The target is a zinc finger domain-containing protein from Corynebacterium argentoratense, possibly a single domain of it: MTREKRSLREVLPLASMVANMVAVYDPMLPRNSEMLIRGWAEQLALTNLEDVDLKEGVLRAYRGQELPANRIGTIIFEATEARKVRLRSSVVRGLQSGGEVQRRQGPVLAAYESTGALGVACSDCAADVGSWCTRDGEPTRIPHVSRIALAKRDG

The starting binder, a nanobody numbered sequentially along its chain: QVQLVESGGGLVQTGDSLRLSCAASGRTSSIATLGWFRQAPGKERELVAAIIIIRGRTYYADFAKGRFTISRDNAKNMLYLRMSSLKPEDTAVYYCAAFAPKDPFTISLDYDYWGQGTQVTVSS

Folding the sequences together gives this model.
């Protein structure tokens, strides 16, 4: 069920997932976790973002050198942008294959997830498990071909 | 299941340098973040510097920027903190800490593993 207003109980697992991902990338994250997770759940409840969008939002919020000043706000913004791309790509795929997809800056989570690439390290750019591939210091939209091949070999 | 042991603390004078070491043992492959914290008497424990293993990135508290350098030796499972231009306000017990992420239904975000700490005292 998708709606603008979800209960706090419905979104607490999403907020917990987000906080646990953020804790990996953000050593400055306050560790008073119950209050943090509840506060983030209140903000997430105002959205219809799904786990796939929120995972992308976290990865995008932490792709740069600087830590985000407004953590949950940046994550919601990036997740919202990722959701727009995901829903548009789904429609394009369902109507017709071969249509031109508008390019977006930054990594595409679906490309990494569908290939299993985040589950292995990249031999091309030395990206670790869970990290985006990079080219010239910038995250790539899709994983390197060598990483995709390794992920397929492992399963 | 991870053990952390700090060394390298001691008494030094203002302006001196000191290198702290942290030896990690056990199931270290699950660790996502390694950090140095410090706690002065009567104060709360505070982050000094951290390494995000998955990204290979380092972060420093404002007071540490330009004076302290965190580094890691993966082959030896060692974490280091090189401290230079030491000041009396750097006097504290310094702790090595490690964070291992858990499943998304675990709501604790605290660092999981801590060393016993090593005393650094900076005299004027």
């Amino acid at each position: 069920m998708t709606r603008e207003k979800r209960s706090l109980r419905e979104v607490l697992p999403l907020a917990s997932m987000v906080a646990n991902m953020v804790a990996v990338y953000d050593p400055m994250l306050p560790r008073n976790s119950e209050m943090l997770i509840r506060g983030w759940a209140e903000q997430l409840a105002l959205t219809n973002l799904e786990d796939v969008d929120l995972k992308e939002g976290v990865l995008r919020a932490y792709r740069g050198q600087e830590l985000p000043a407004n953590r949950i706000g940046t994550i919601i913004f990036e997740a919202t942008e990722a959701r727009k791309v995901r829903l548009r790509s789904s429609v394009v795929r369902g109507l017709q294959s071969g249509g031109e997809v508008q390019r977006r800056q930054g990594p595409v989570l679906a490309a990494y997830e569908s290939t299993g690439a985040l589950g292995v390290a990249c031999s091309d750019c030395a990206a670790d498990v869970g990290s985006w591939c990079t080219r010239d210091g910038e995250p790539t939209r899709i994983p390197h071909v060598s990483r995709i091949a390794l992920a397929k070999r492992d399963g | 299941q991870v053990q952390l042991v700090e060394s390298g603390g001691g008494l030094v004078q203002t302006g001196d340098s000191l290198r702290l070491s942290c030896a990690a043992s056990g199931r270290t492959s699950s660790i996502a973040t390694l950090g140095w914290f410090r706690q002065a008497p009567g104060k709360e424990r505070e982050l000094v510097a951290a390494i995000i293993i998955i990204r290979g990135r380092t972060y420093y508290a404002d007071f540490a920027k330009g004076r302290f350098t965190i580094s890691r030796d993966n082959a030896k499972n060692m974490l280091y903190l090189r401290m230079s231009s030491l000041k009396p306000e750097d006097t504290a017990v310094y702790y090595c800490a490690a964070f291992a992420p858990k499943d998304p239904f675990t709501i604790s975000l605290d660092y999981d593993y801590w060393g016993q700490g090593t005393q650094v005292t900076v005299s004027s």

All structures and outcomes here are computational predictions, and none was measured in an experiment.

Carrying Y59Q/S108N, the predicted complex appeared more stable than the starting one. In CDR2, Gln59 kept the tyrosine's contacts with target Pro27 and Leu67, so an aromatic ring seemed unnecessary there. In CDR3, Asn108 only grazed the target, while neighboring Leu109 gained a backbone hydrogen bond to target Arg31. Either substitution could have helped, and this mutant became the template.

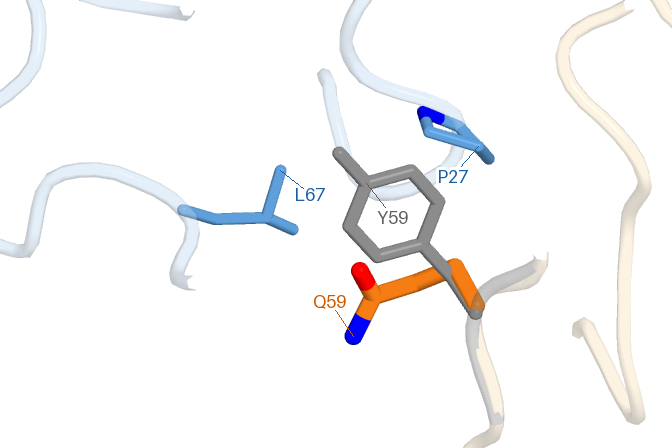
Y59Q beside target Pro27 and Leu67, with the old side chain gray, the new one orange and target residues blue. Dashes in these pictures mark polar contacts in a single prediction; the description keeps to bonds found in a majority of the models.

D103K/D110T, when placed in the template, left predicted binding about where it was. These CDR3 aspartates had only brushed target Asn20 and Arg31, respectively. Lys103 made no lasting contact and Thr110 stayed marginal, suggesting that neither negative charge was essential. The template was kept.

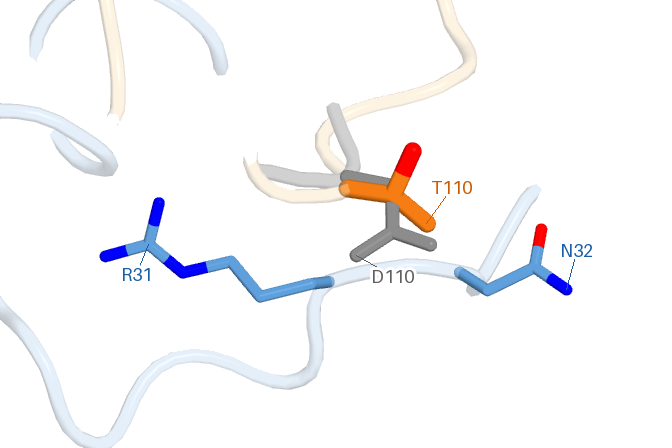
D110T near target Arg31 and Asn32.

R55G/F99N made predicted binding far weaker, with no reliable model of the complex. CDR2's Arg55 had rested against target Tyr25 and hydrogen-bonded to the backbone of Tyr62, while CDR3's Phe99 had covered target Ala23 and Val24. Glycine removed one side chain, and asparagine offered a polar amide to a hydrophobic patch. Either could have been costly.

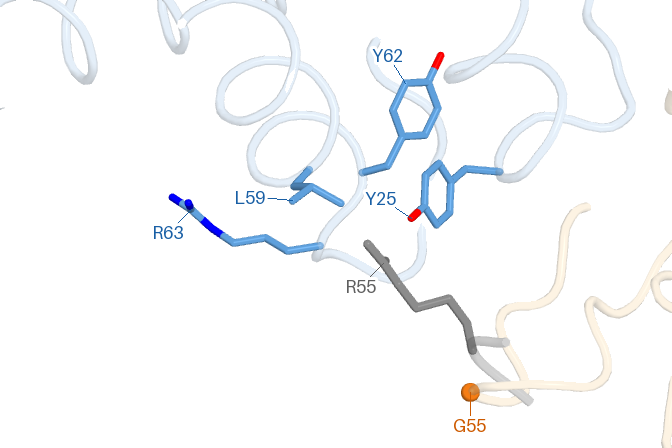
R55G with target Tyr25, Leu59, Tyr62 and Arg63.

The D103L/F105V/L109W mutant was expected to bind far less avidly than the template, and could not be placed with confidence. Within CDR3, Asp103 had been peripheral, Phe105 had touched target Pro13, and Leu109 had nestled among target Ala19, Asn20, Ala23 and Arg31. Tryptophan may have been too bulky for that niche, though the shortened side chain at 105 could also have hurt.

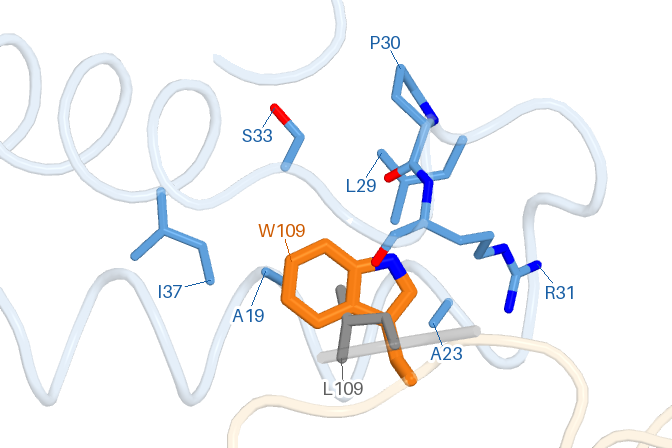
L109W among target Ala19, Ala23, Arg31 and Ser33.

Predicted affinity following I54T/F99M/F105T turned out far lower, again without a dependable structure. The binder's Ile54, Phe99 and Phe105 had met target Tyr25, Ala23 and Val24, and Pro13, respectively. Smaller, polar threonines and a flexible methionine probably covered these surfaces less well.

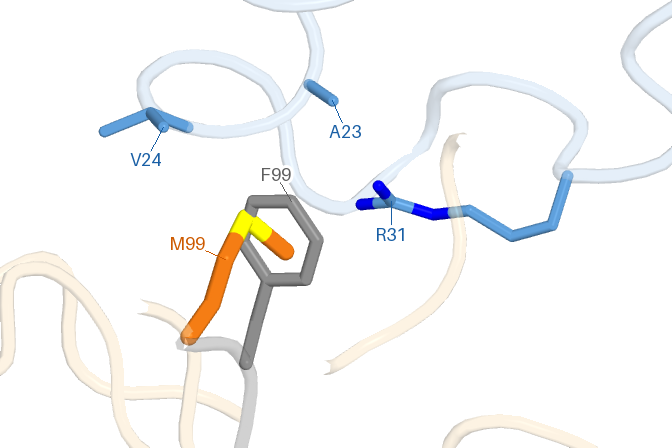
F99M beside target Ala23, Val24 and Arg31.

With T33I/F105Y, the modelled complex appeared more stable than the template's. In CDR1, Thr33 had hydrogen-bonded to the backbone of target Val24. Ile33 instead lay against Val24 and Pro27, plausibly a better match for their nonpolar side chains. Tyr105 preserved the phenylalanine's contacts with target Pro13 and Ser16, and binder Tyr111 gained hydrogen bonds to target Pro27 and Arg31. The pair was carried forward as the new template.

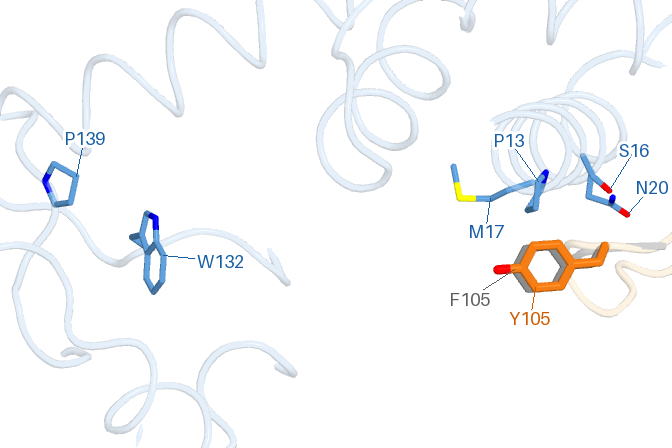
F105Y near target Pro13, Ser16, Met17 and Asn20.

I52A/F99Y/I107L shifted predicted binding very unfavorably, and the nanobody sat differently. In CDR2, Ala52 still reached target Pro27 but lost Tyr25, while Tyr99 kept target Ala23 but lost Val24. In CDR3, Leu107 retained target Ile37 and picked up Ser16, but gave up Glu34 and a backbone hydrogen bond to Ser33. Thinner coverage of the target helix's hydrophobic end was a likely cost.

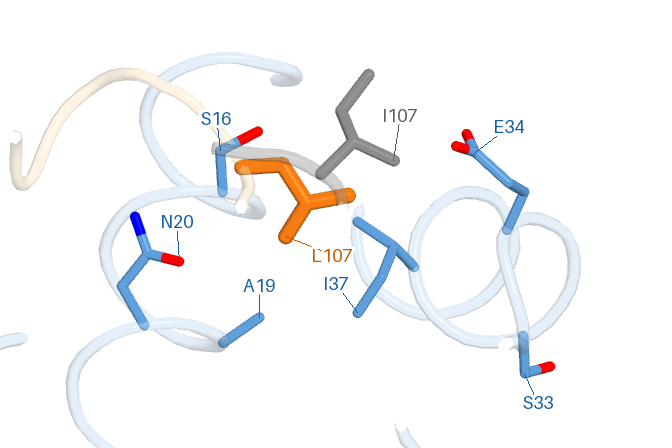
I107L with target Ser16, Ser33, Glu34 and Ile37.

I52Y/T106I made computed binding much weaker and left the binder's position uncertain. Ile52 had fitted against target Tyr25 and Pro27, where a large ring may have lacked room. CDR3's Thr106 had bonded to target Asn20 through its backbone, which isoleucine could do only if the loop held its shape.

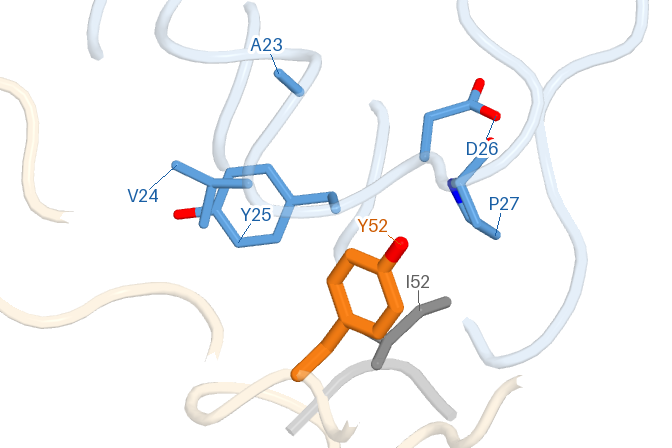
I52Y beside target Val24, Tyr25, Asp26 and Pro27.

The A32I/R57K/I107T mutant was predicted to bind much less avidly, and gave no trustworthy complex. CDR1's small Ala32 had touched target Val24, so isoleucine may have crowded it. CDR2's Arg57 had lain along target Gln65 and bonded to its backbone, and Ile107 had met target Glu34 and Ile37. Their separate effects could not be untangled.

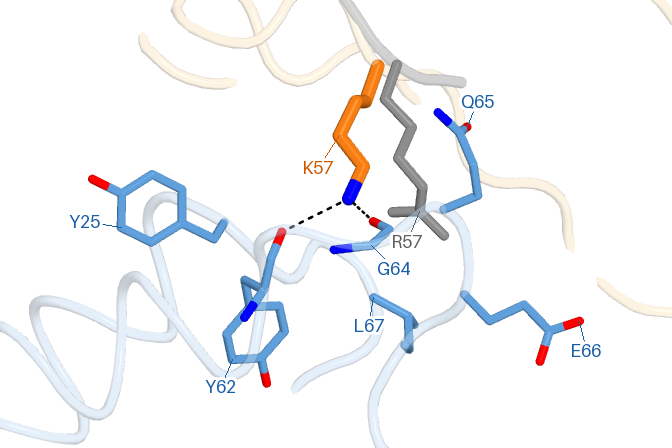
R57K near target Tyr62, Gly64, Gln65 and Leu67.

Modelled affinity following I53R/R55G turned out essentially unchanged, so the template stayed. Position 53 in CDR2 had no persistent target contact with either residue. Gly55 gave up the arginine's contacts with target Tyr25 and Leu59, while binder Arg57 gained a hydrogen bond to the Tyr25 backbone. Arg55 thus looked dispensable, pointing to F99N as the likelier problem in R55G/F99N.

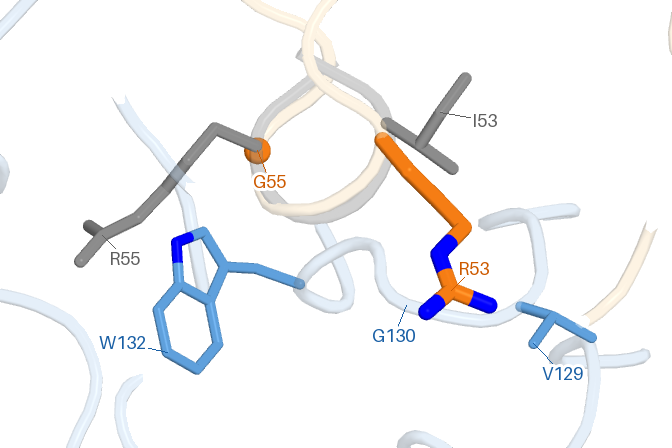
R55G and I53R, shown with target Val129, Gly130 and Trp132.

Carrying R57T/P104L, the predicted complex appeared about as stable as the template's. Thr57 lost the hydrogen bond to target Gln65, but binder Gln59 formed one, perhaps compensating. In CDR3, Leu104 kept the proline's backbone bonds to target Met17 and Asn20, which need no particular side chain. Neither substitution was retained.

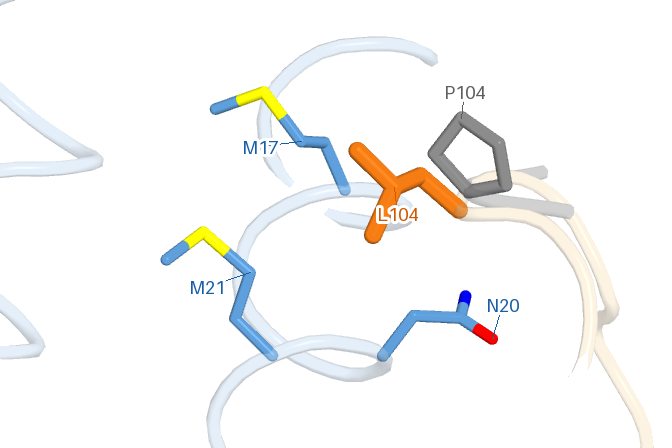
P104L against target Met17, Asn20 and Met21.

F99Y/Y105F/Y111G, when placed in the template, shifted computed binding sharply for the worse and repositioned the nanobody. Tyr99 still covered target Ala23 and Val24, and Phe105 traded target Pro13 and Ser16 for Met17. Gly111, in CDR3, lost the tyrosine's hydrogen bonds to target Pro27 and Arg31, along with its packing against Arg31. That was the most obvious loss, though it was never tested alone.

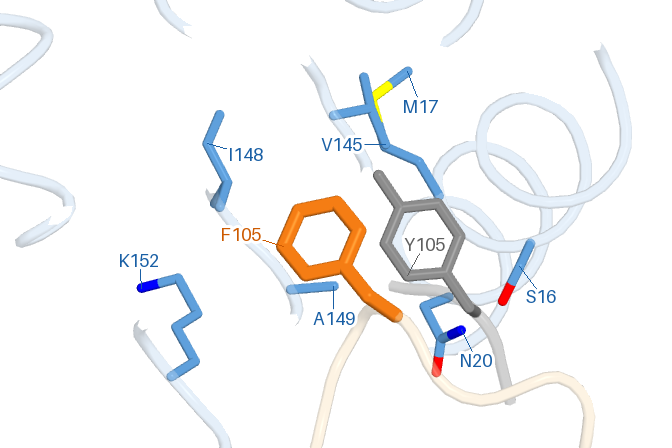
Y105F near target Ser16, Met17 and Asn20.

R55L/D110N made predicted binding little different, and the template stood. Leu55 kept contact with target Tyr25 without the arginine's hydrogen bond to Leu59, while Asn110 settled more closely against target Arg31. Both binder positions again seemed tolerant.

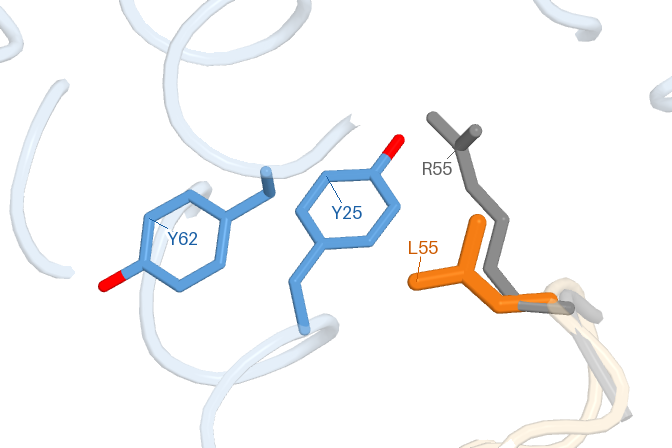
R55L beside target Tyr25 and Tyr62.

The I52L/R57Y mutant was expected to bind less avidly than the template. Leu52 still touched target Tyr25 and Pro27, and Tyr57 lay against target Gly64 and Gln65 without the arginine's hydrogen bond. Binder Ala32 and Ile54 lost target Val24 and Tyr25, respectively. Since threonine had been tolerated at 57, leucine's different branching or tyrosine's bulk may have mattered more than the missing bond.

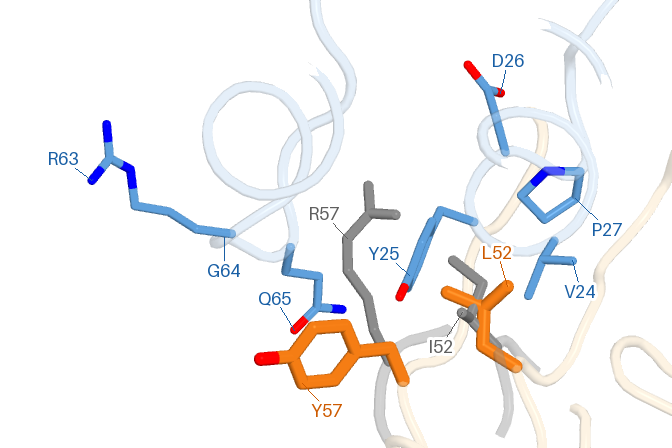
R57Y and I52L with target Tyr25, Pro27, Gly64 and Gln65.

Computed affinity following Q59F/I107H turned out far lower. Phe59 met target Met28 and Leu67 just as glutamine had, but His107 lost its hold on target Ser33, Glu34 and Ile37. Binder Leu109 also let go of target Ala23, and binder Tyr111 lost its bond to Pro27. The polar histidine ring may have unsettled CDR3.

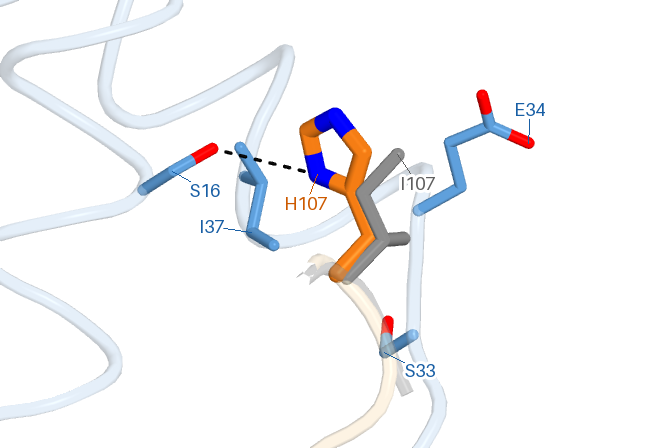
I107H near target Ser16, Ser33, Glu34 and Ile37.

With I52V/P101M/I107G, the predicted complex appeared more stable than the template's, in an altered orientation. Val52, branched like isoleucine but shorter, held target Tyr25 and Pro27, and CDR3's Met101 kept the proline's contact with target Val24. Gly107 abandoned target Ser33, Glu34 and Ile37 and hydrogen-bonded through its backbone to Asn20. Glycine's flexibility may have let the loop resettle as leucine, threonine and histidine could not, although all three substitutions were adopted together.

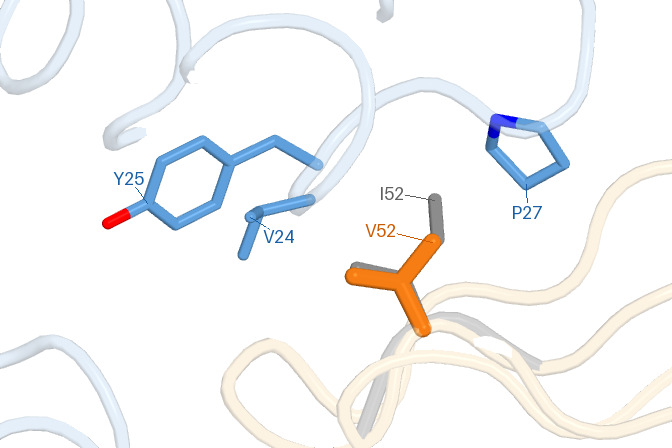
I52V against target Val24, Tyr25 and Pro27.

The best design, Y59Q/S108N/T33I/F105Y/I52V/P101M/I107G, had a confidently modelled interface and was predicted to bind far better than the starting nanobody: QVQLVESGGGLVQTGDSLRLSCAASGRTSSIAILGWFRQAPGKERELVAAIVIIRGRTQYADFAKGRFTISRDNAKNMLYLRMSSLKPEDTAVYYCAAFAMKDPYTGNLDYDYWGQGTQVTVSS

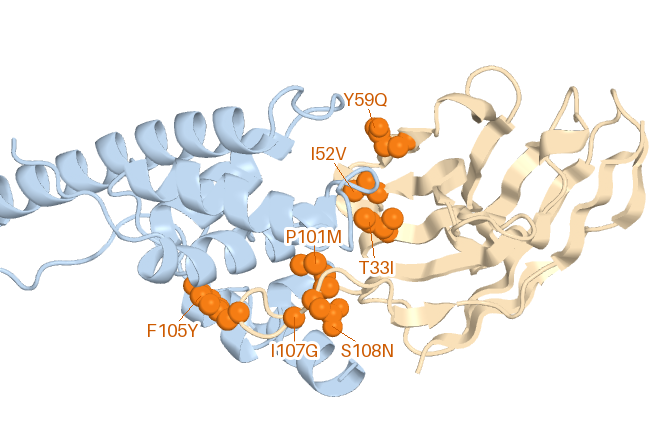
The final complex, with the target pale blue, the binder pale orange and side chains that differ from the start as orange spheres.

The predictions favored a close hydrophobic fit over target Ala23, Val24, Tyr25 and Pro27, where a helix gives way to a loop. The binder supplied it with small Ala32, branched Ile33, Val52 and Ile54, aromatic Phe99, and Met101. CDR3 also gripped target Asn20 through backbone hydrogen bonds, with Leu109 and Tyr111 against target Arg31 and Tyr105 reaching target Met17, Asp51 and Lys55. Binder Gln59 covered target Pro27 and Leu67, and the arginines at 55 and 57 bonded to the target backbone around Tyr62, though each seemed replaceable.

Because substitutions always came in groups, the guidance is tentative. The models favored keeping Phe99, Leu109 and Tyr111, with valine or isoleucine at 52, an aromatic ring at 105, and glycine or isoleucine at 107. They disfavored mutants that added bulk at 32, 52 or 109, cut 52 down to alanine, or replaced Phe99, even with tyrosine. Binder positions 53, 55, 103, 104 and 110 offered the most room for variation.